# Nanobody substitutions against a bacterial transcriptional repressor

The target is a bacterial transcriptional repressor, or possibly one domain of it.

Target sequence: MSADLAELHHIADRRLRDATLVYTKGRRELVELLAGLTRPATMPELLELRPRLTQSSMYRNMTDLETVGVVQKVVGADDRTRYELAEDLIGHHHHSICTRCGAVDDFVVPARTEKTLEAALAKALGDSGFQPTGHRLDVVGVCASCS

Starting nanobody, numbered sequentially rather than by an antibody scheme: EVQLVESGGGVVQPGGSLRLSCAASGFGIIMRNMYWYRQAAGIERELIASIVGLLPAEYVDSVKGRFTISRDNSENTMYLQMNSLRAEDTGLYYCARGSRLDTRPLEISESEIDYWGQGTLVTVSS

Folding the sequences together gives this model.
């Protein structure tokens, strides 16, 4: 949806400005690249998709975008860092992680199942006084291509 | 298990409208690149539209301005609104899921599609 991309740029711009950073053309291009991803991507994968960007500038821009909450990191079983847009921008989701090849994919769980999970987690936390604001859950296993 | 189920096809007069649905199960529809294809009798399937991540939907020239993709994430469904239908729009319409990380809309080949729907028939007749 075209309105989603315009809103994404507006949010990224605002978050960077709130941190006294500038939403440069390079950062905008990186946000657009991430907006088209179907799964978290490693730095080499991103550079292959956008070979005009330099590794050093991409690392700097990614660091700033992560700091302001536009980007988040996911580390696979291969110890390689992967990048995706933050959860509040693309929606609540989870990651599957292949222990053989390191592949990381996104998946979603139906809303009613998420509520059941949250209730079970709240019960397990008991009367601790901890106030949860969310959860992260990775499923670890072997992907179809490695089976 | 991954499934894609199209519905909403039918018979319509030239100039009419139809809305096709593609209900997805087994994955979140916004988590994958999604495509609409169509196939007229006796020819190869052709890609007509794509929606990739948060990027704007893209359309081939023959449908641009007449067809619109939308998604309803709460229903896990993609739609194709088809307006100003013409006889050449007649065919079997498929929704499809891409398998690649690549985010280049409309440049995908069928070898990069990992799941297809069964298709829904659209007939534009006068």
């Amino acid at each position: 949806m075209s309105a989603d991309l315009a809103e994404l740029h507006h949010i990224a711009d605002r978050r960077l400005r709130d941190a006294t950073l500038v939403y440069t053309k390079g950062r905008r291009e990186l946000v657009e690249l991430l907006a088209g991803l179907t799964r978290p991507a490693t730095m080499p994968e991103l550079l292959e998709l956008r070979p005009r960007l330099t590794q050093s500038s991409m690392y700097r821009n990614m660091t700033d975008l992560e700091t302001v909450g536009v980007v988040q990191k996911v580390v696979g079983a291969d110890d390689r860092t992967r990048y995706e847009l933050a959860e509040d921008l693309i929606g609540h989701h989870h990651h599957s992680i292949c222990t053989r090849c390191g592949a990381v994919d996104d998946f979603v769980v139906p809303a009613r199942t998420e509520k059941t999970l949250e209730a079970a987690l709240a019960k397990a936390l008991g009367d601790s006084g901890f106030q949860p604001t969310g959860h992260r859950l990775d499923v670890v296993g072997v992907c179809a291509s490695c089976s | 298990e991954v499934q894609l189920v199209e519905s909403g096809g039918g018979v319509v007069q030239p100039g009419g409208s139809l809305r096709l649905s593609c209900a997805a199960s087994g994955f979140g529809i916004i988590m994958r690149n999604m495509y609409w294809y169509r196939q007229a009798a006796g020819i190869e399937r052709e890609l007509i539209a794509s929606i990739v991540g948060l990027l704007p939907a893209e359309y081939v020239d023959s449908v641009k301005g007449r067809f619109t993709i939308s998604r309803d994430n709460s229903e896990n469904t993609m739609y194709l609104q088809m307006n100003s239908l013409r006889a050449e729009d007649t065919g079997l319409y498929y929704c499809a899921r891409g398998s690649r990380l690549d985010t280049r809309p409309l440049e995908i080949s069928e070898s990069e599609i990992d799941y297809w729907g069964q298709g829904t028939l659209v007939t534009v007749s006068s």

Nothing here is measured in the laboratory: every structure and every effect is a computational prediction.

## Trial 1: G28S and T103G

In the starting binder, Gly28 of CDR1 grazes target Val108, and Thr103 of CDR3 rests against target Gly36. Together, G28S and T103G are predicted to stabilize the complex, and this variant becomes the reference, the design on which further substitutions are made and judged.

Ser28 now sits against target Val108, and Gly103 makes a backbone-to-backbone hydrogen bond with target Gly36. Nearby, binder Leu101 gains backbone hydrogen bonds to target Thr38, and binder Asp102 meets target Leu49. Glycine may let CDR3 settle closer, but neither substitution can be credited alone.

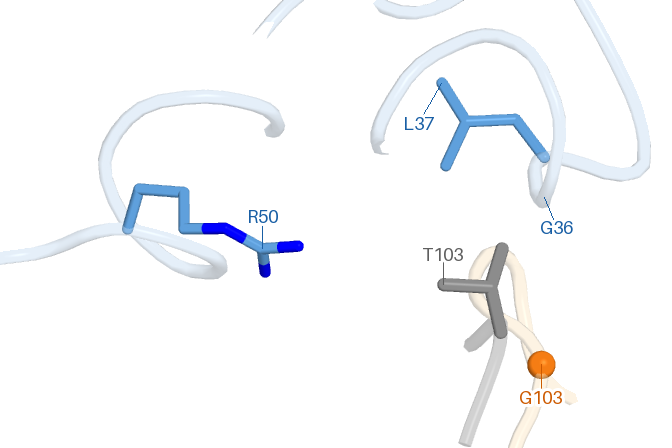
T103G is shown with the old side chain in gray, the new residue in orange, and target Gly36, Leu37 and Arg50 in blue. Here and below, any dashes link polar atoms that lie close in one sampled model; the description keeps to bonds found in a majority of the models.

## Trial 2: G103D

G103D puts a carboxylate on the binder glycine whose backbone bonds to target Gly36. The substitution is predicted to be very damaging, so the reference stands. No reliable binding arrangement emerges, leaving no contacts to interpret. Possibly a charged side chain cannot fit where the two backbones meet.

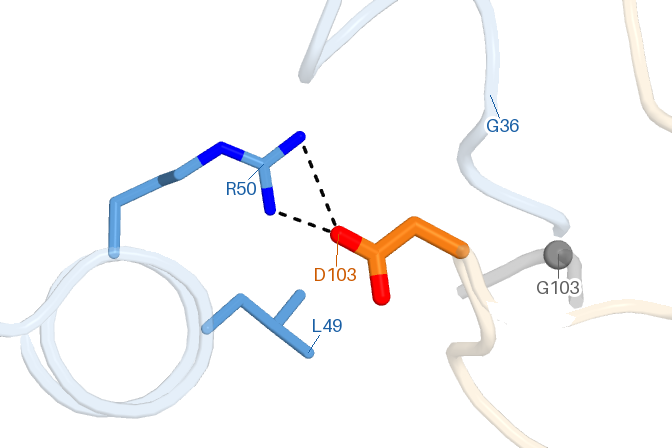
G103D is shown with target Gly36, Leu49 and Arg50.

## Trial 3: R32K

Binder Arg32, in CDR1, only brushes target Thr38 and Asp105. R32K keeps the positive charge on a smaller group. It is predicted to stabilize the complex greatly and is carried into the reference.

Lys32 forms a salt bridge with target Asp105 and a hydrogen bond to the Thr38 backbone, suggesting that its compact amine fits between them better than a broad guanidinium. Binder Ser28 also gains target Phe107, and binder Ile30 takes over target His93 and Asp106 from its neighbor Met31. Binder Leu55 loses target Leu5.

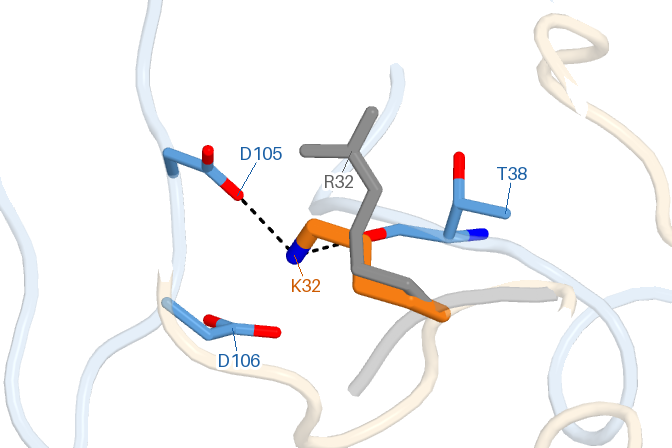
R32K is shown with target Thr38, Asp105 and Asp106.

## Trial 4: K32R and E110L

K32R returns arginine to the position linking target Thr38 and Asp105, while E110L replaces a CDR3 glutamate with no lasting target contact. The pair is predicted to be very harmful and is not kept.

Arg32 holds the salt bridge but lacks the bond to target Thr38, and binder Ile30 leaves target His93 and Asp106. Leu110 finds no steady partner. Trial 3 makes arginine the likelier cause, although E110L is not tested alone.

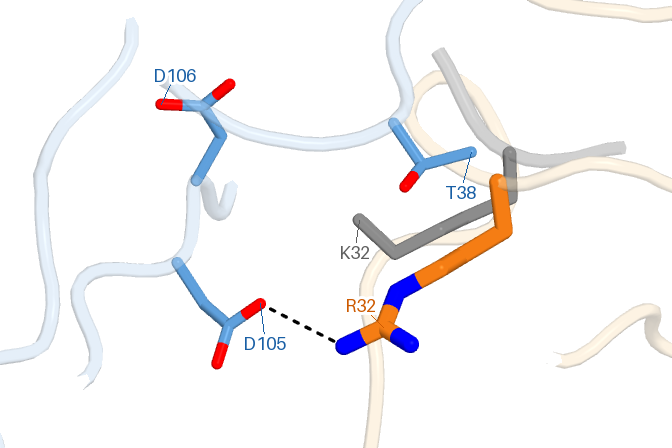
K32R is shown with target Thr38, Asp105 and Asp106.

## Trial 5: S28F

In the reference, binder Ser28 lies against target Phe107 and hydrogen-bonds to the Val108 backbone. Introducing an aromatic ring with S28F is predicted to destabilize the complex, so serine stays.

Phe28 still touches target Phe107 but has no hydroxyl for the hydrogen bond. Binder Arg100 also loses its bond to target Thr38. These losses probably outweigh the contact that binder Leu55 regains with target Leu5.

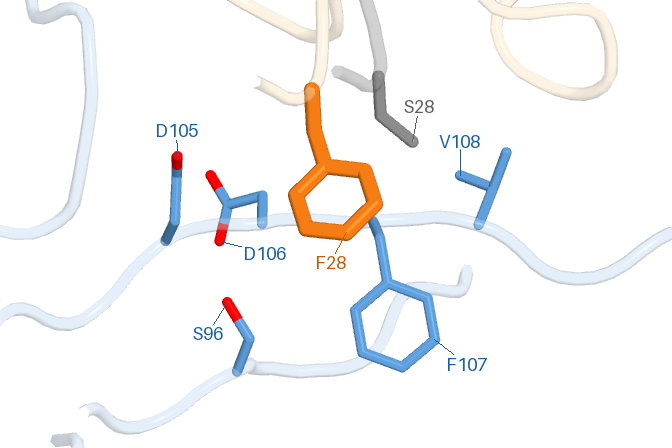
S28F is shown with target Ser96, Asp105, Asp106, Phe107 and Val108.

## Trial 6: L101G

Binder Leu101, in CDR3, nestles among target Leu37, Arg39, Ala41, Glu45 and Leu49, with its backbone bonded to Thr38. L101G removes the side chain and is predicted to be severely damaging. The reference is unchanged.

Gly101 merely skims target Gly36, Leu37 and Thr38, and the bonds from binder positions 100 and 101 to Thr38 disappear. The leucine likely both buries nonpolar surface and holds the loop in place for hydrogen bonding.

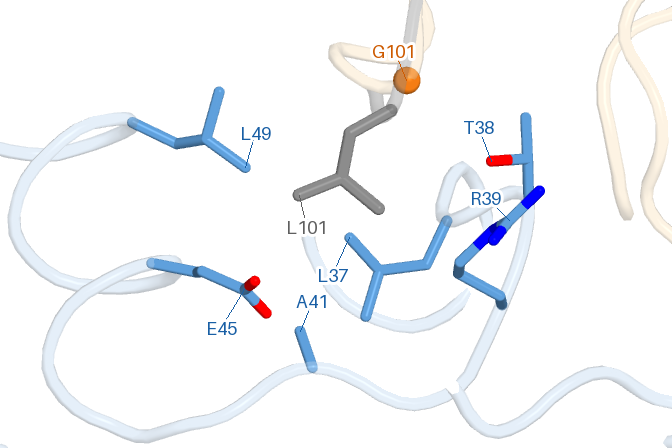
L101G is shown with target Leu37, Thr38, Arg39, Ala41, Glu45 and Leu49.

## Trial 7: K32Y

K32Y exchanges the binder amine that joins target Thr38 and Asp105 for a neutral aromatic group. This is predicted to destabilize the complex sharply, and lysine is retained. The variant cannot be placed on the target with confidence, so the reason is uncertain, though tyrosine is bulkier and cannot supply the salt bridge.

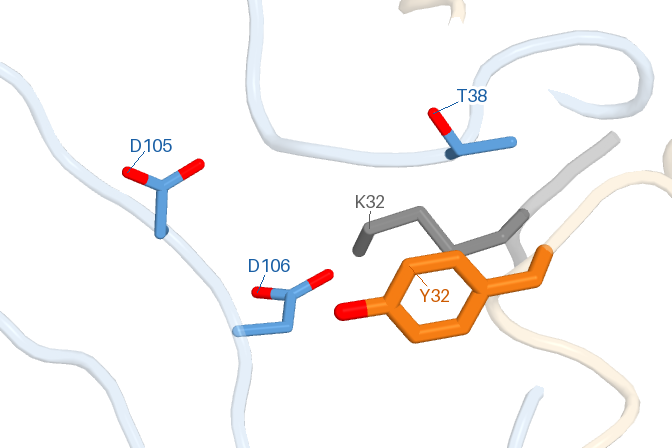
K32Y is shown with target Thr38, Asp105 and Asp106.

## Trial 8: N33Y

Asn33 of binder CDR1 leans on target Thr38. Enlarging it through N33Y is predicted to be very harmful, and the variant is set aside.

Tyr33 still contacts Thr38, but binder Met31 abandons target Ile90 and replaces binder Ile30 at target His93 and Asp106. The ring may push CDR1 out of its favored arrangement.

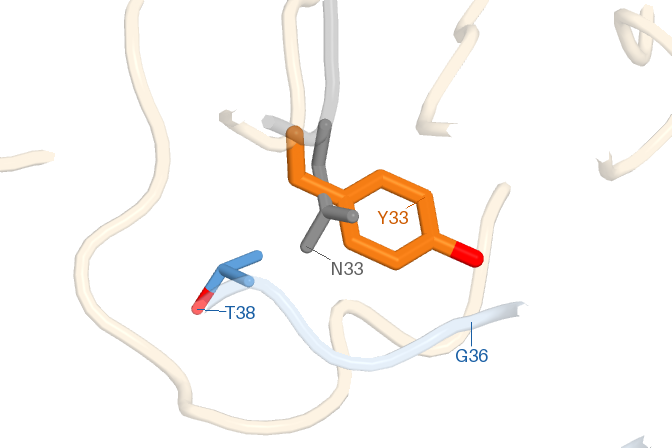
N33Y is shown with target Gly36 and Thr38.

## Trial 9: R100H

Binder Arg100, in CDR3, bonds to target Thr38 through its backbone. R100H gives it a shorter, mostly neutral side chain and is predicted to be highly damaging, so the reference keeps arginine.

The backbone bond survives. In CDR1, however, Ile30 loses target His93 and Asp106, and Met31 trades target Ile90 for Asp106. The local contacts do not explain the result, which may reflect an indirect effect on loop shape.

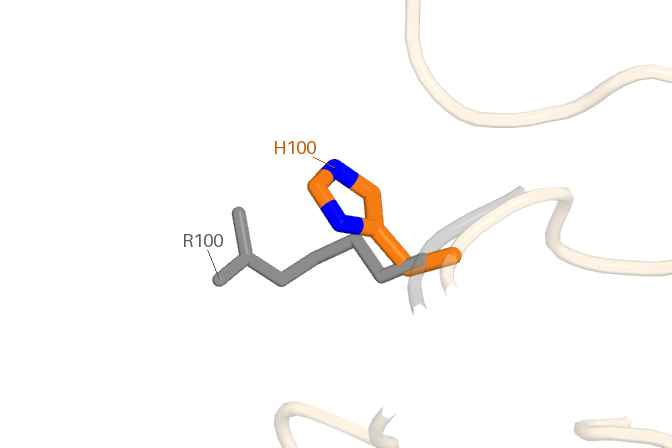
R100H is shown with no target residue near enough to draw.

## Trial 10: P56N

Pro56 of binder CDR2 rests on Leu5 in a target helix. P56N, which makes the position polar and more flexible, is predicted to destabilize the complex strongly and is dropped.

Asn56 makes only glancing contact with target Asp4 and Leu5, and binder Met31 again displaces Ile30 from target His93 and Asp106. Proline's rigid, nonpolar ring plausibly helps seat the whole binder.

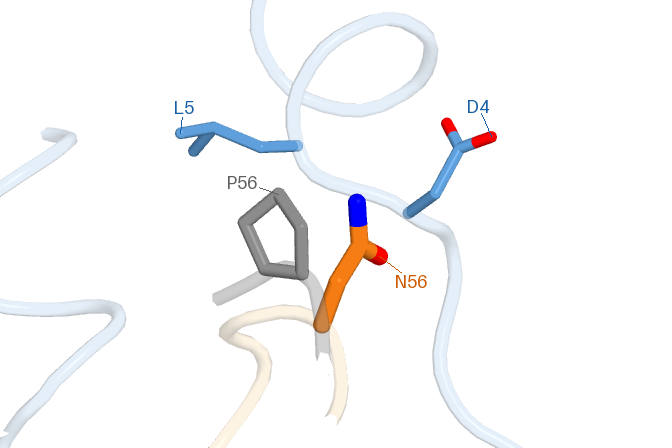
P56N is shown with target Asp4 and Leu5.

## Trial 11: L101V

L101V shortens the binder leucine lying among target Leu37, Arg39, Ala41, Glu45 and Leu49. It is predicted to be harmful, though less so than glycine, and leucine remains.

Val101 preserves the backbone bonds to target Thr38, but of that patch it reaches only Arg39. Valine seems large enough to support the loop yet too short to fill the site.

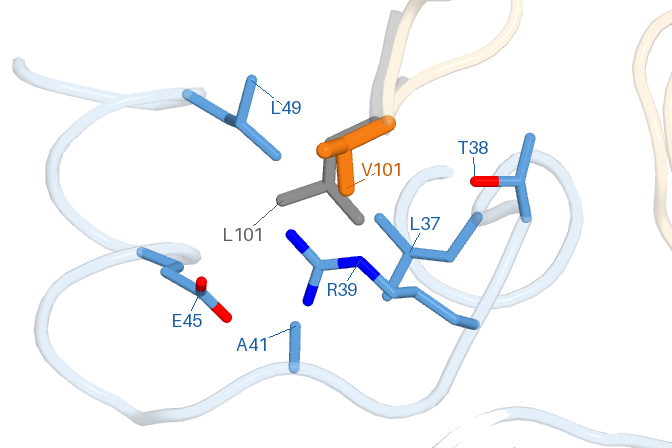
L101V is shown with target Leu37, Thr38, Arg39, Ala41, Glu45 and Leu49.

## Trial 12: S28N

S28N places a longer polar side chain where the binder's serine touches target Phe107 and bonds to the Val108 backbone. The substitution is predicted to be very damaging and is not adopted.

Asn28 keeps the Phe107 contact without the hydrogen bond, and binder Ile30 comes away from target His93 and Asp106. Polarity alone is apparently insufficient without serine's short reach.

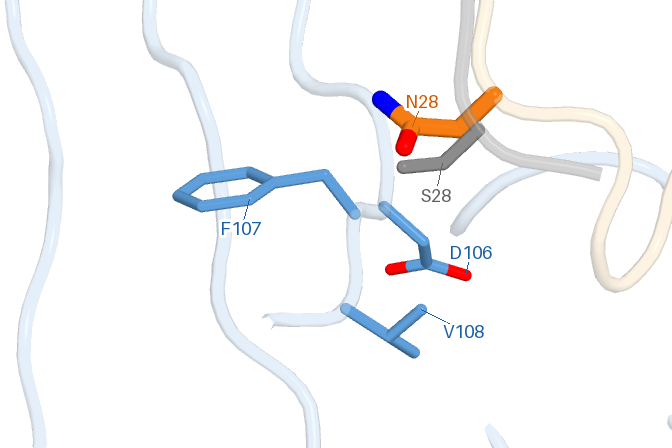
S28N is shown with target Asp106, Phe107 and Val108.

## Trial 13: S28F and I30N

Binder Ser28 engages target Phe107 and Val108, while binder Ile30 covers target His93, Asp106 and Val108. Combining S28F with I30N is predicted to destabilize the complex greatly, and neither is kept.

Phe28 touches target Phe107 and Val108 without a hydrogen bond, and Asn30 has no persistent contact. The result is worse than for S28F alone, which suggests that losing isoleucine's nonpolar bulk adds a cost.

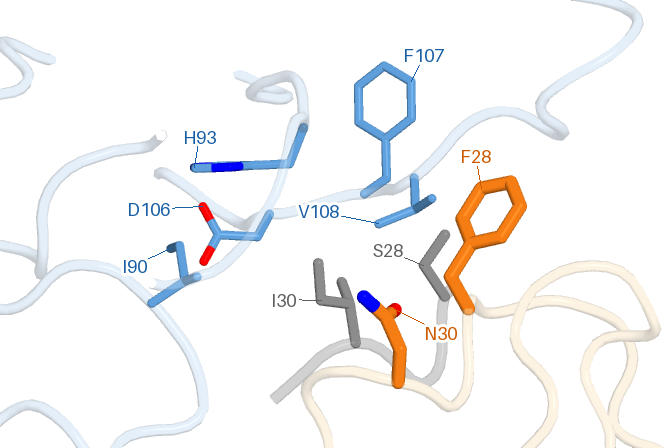
S28F and I30N are shown with target Ile90, His93, Asp106, Phe107 and Val108.

## Trial 14: N33A

N33A trims the binder asparagine lying against target Thr38 to a methyl group. It is predicted to be advantageous, and the variant becomes the reference.

Ala33 hardly reaches Thr38, while binder Leu54 gains packing against target Ala35. Considered alongside N33Y, this suggests that a small residue here lets neighboring parts of the binder fit more closely.

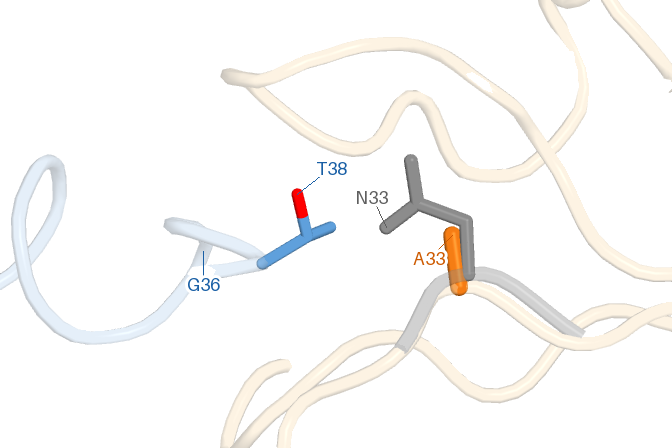
N33A is shown with target Gly36 and Thr38.

## Trial 15: I51M

Binder Ile51, in CDR2, has no sustained contact with the target. I51M is predicted to be harmless, with essentially no effect, and the reference keeps isoleucine. Met51 makes no steady contact either, which probably explains why this nonpolar exchange matters so little.

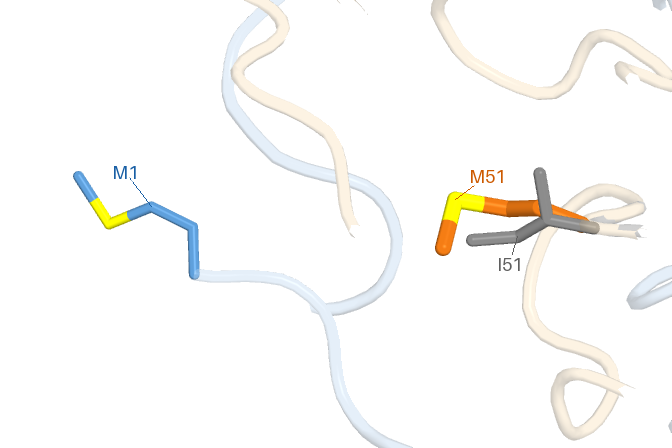
I51M is shown with target Met1.

## Trial 16: S28V

S28V puts a branched, nonpolar side chain in place of the binder serine that meets target Phe107 and bonds to Val108. It is predicted to be very harmful, leaving the reference as it is.

Val28 touches both target residues but cannot make the hydrogen bond, and binder Ile30 loses target His93, Asp106 and Val108. Phenylalanine, asparagine and valine all forfeit this bond, and the latter two also dislodge Ile30, perhaps explaining their larger penalties.

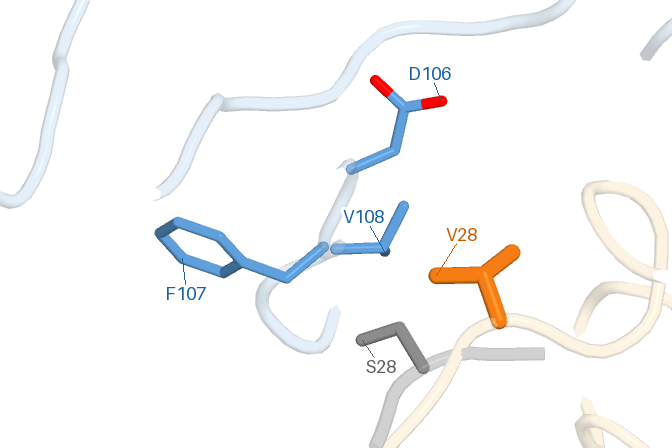
S28V is shown with target Asp106, Phe107 and Val108.

## Trial 17: L54F and G103T

Leu54 of binder CDR2 contacts target Ala35 and Ile90 and shares a backbone hydrogen bond with Ala35, as binder Gly103 does with target Gly36. L54F and G103T together are predicted to be highly damaging and are not carried forward.

Phe54 keeps its backbone bond and spreads across target Ser2, Ala3, Leu8, Leu85 and Ile90, whereas Thr103 loses the bond to Gly36. Binder Ser28 separates from target Phe107 and Val108, and binder Ile30 from target His93. The ring may tilt the binder, or threonine may hold CDR3 away, but this trial cannot separate the two.

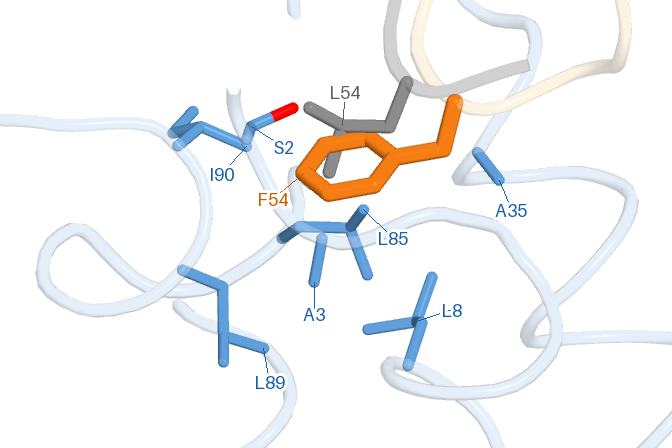
L54F is shown with target Ser2, Ala3, Leu8, Ala35, Leu85, Leu89 and Ile90.

## The design with G28S, R32K, N33A and T103G

The reference from trial 14 ranks highest overall. Its four substitutions are predicted to stabilize the complex greatly relative to the start, and its interface is modelled with confidence.

Final sequence: EVQLVESGGGVVQPGGSLRLSCAASGFSIIMKAMYWYRQAAGIERELIASIVGLLPAEYVDSVKGRFTISRDNSENTMYLQMNSLRAEDTGLYYCARGSRLDGRPLEISESEIDYWGQGTLVTVSS

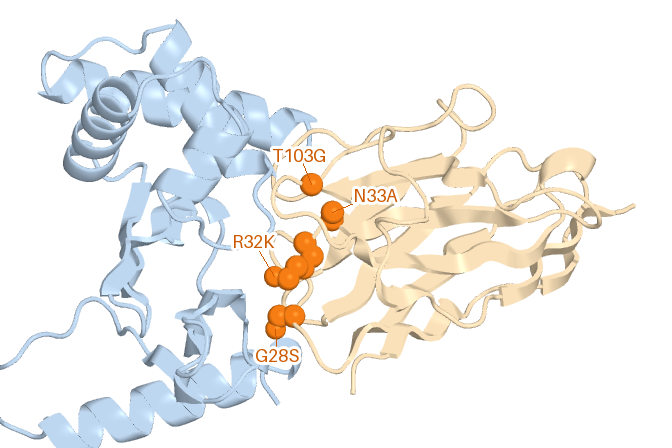
The whole final complex is shown with the target in pale blue, the binder in pale orange, and side chains that differ from the start as orange spheres.

## What this target wants from a binder

The predictions favor a binder that hydrogen-bonds along the target backbone at Ala35, Gly36 and Thr38, here through the backbones of Leu54, Gly103 and Leu101. In CDR3, position 101 needs a nonpolar side chain with leucine's reach to fill the patch around target Leu37 and Leu49. Glycine is favored at binder position 103, and arginine over histidine at 100, although the reason for the latter is unclear.

In CDR1, the favored set is serine at 28 to bond with the target Val108 backbone, isoleucine at 30 to cover target His93, Asp106 and Val108, lysine at 32 to link target Thr38 and Asp105, and a small alanine at 33. Binder Met31 then lies against target Ala35 and Ile90. In CDR2, proline is preferred at 56 against target Leu5, while position 51 tolerates methionine.

The predictions argue against larger side chains at binder positions 28 and 33, arginine or tyrosine at 32, shorter residues at 101, aspartate at 103, and asparagine at 56 or, probably, 30. Extra contacts do not by themselves signal a gain, and many of the most damaging variants share one warning sign: binder Ile30 slips off target His93 and Asp106.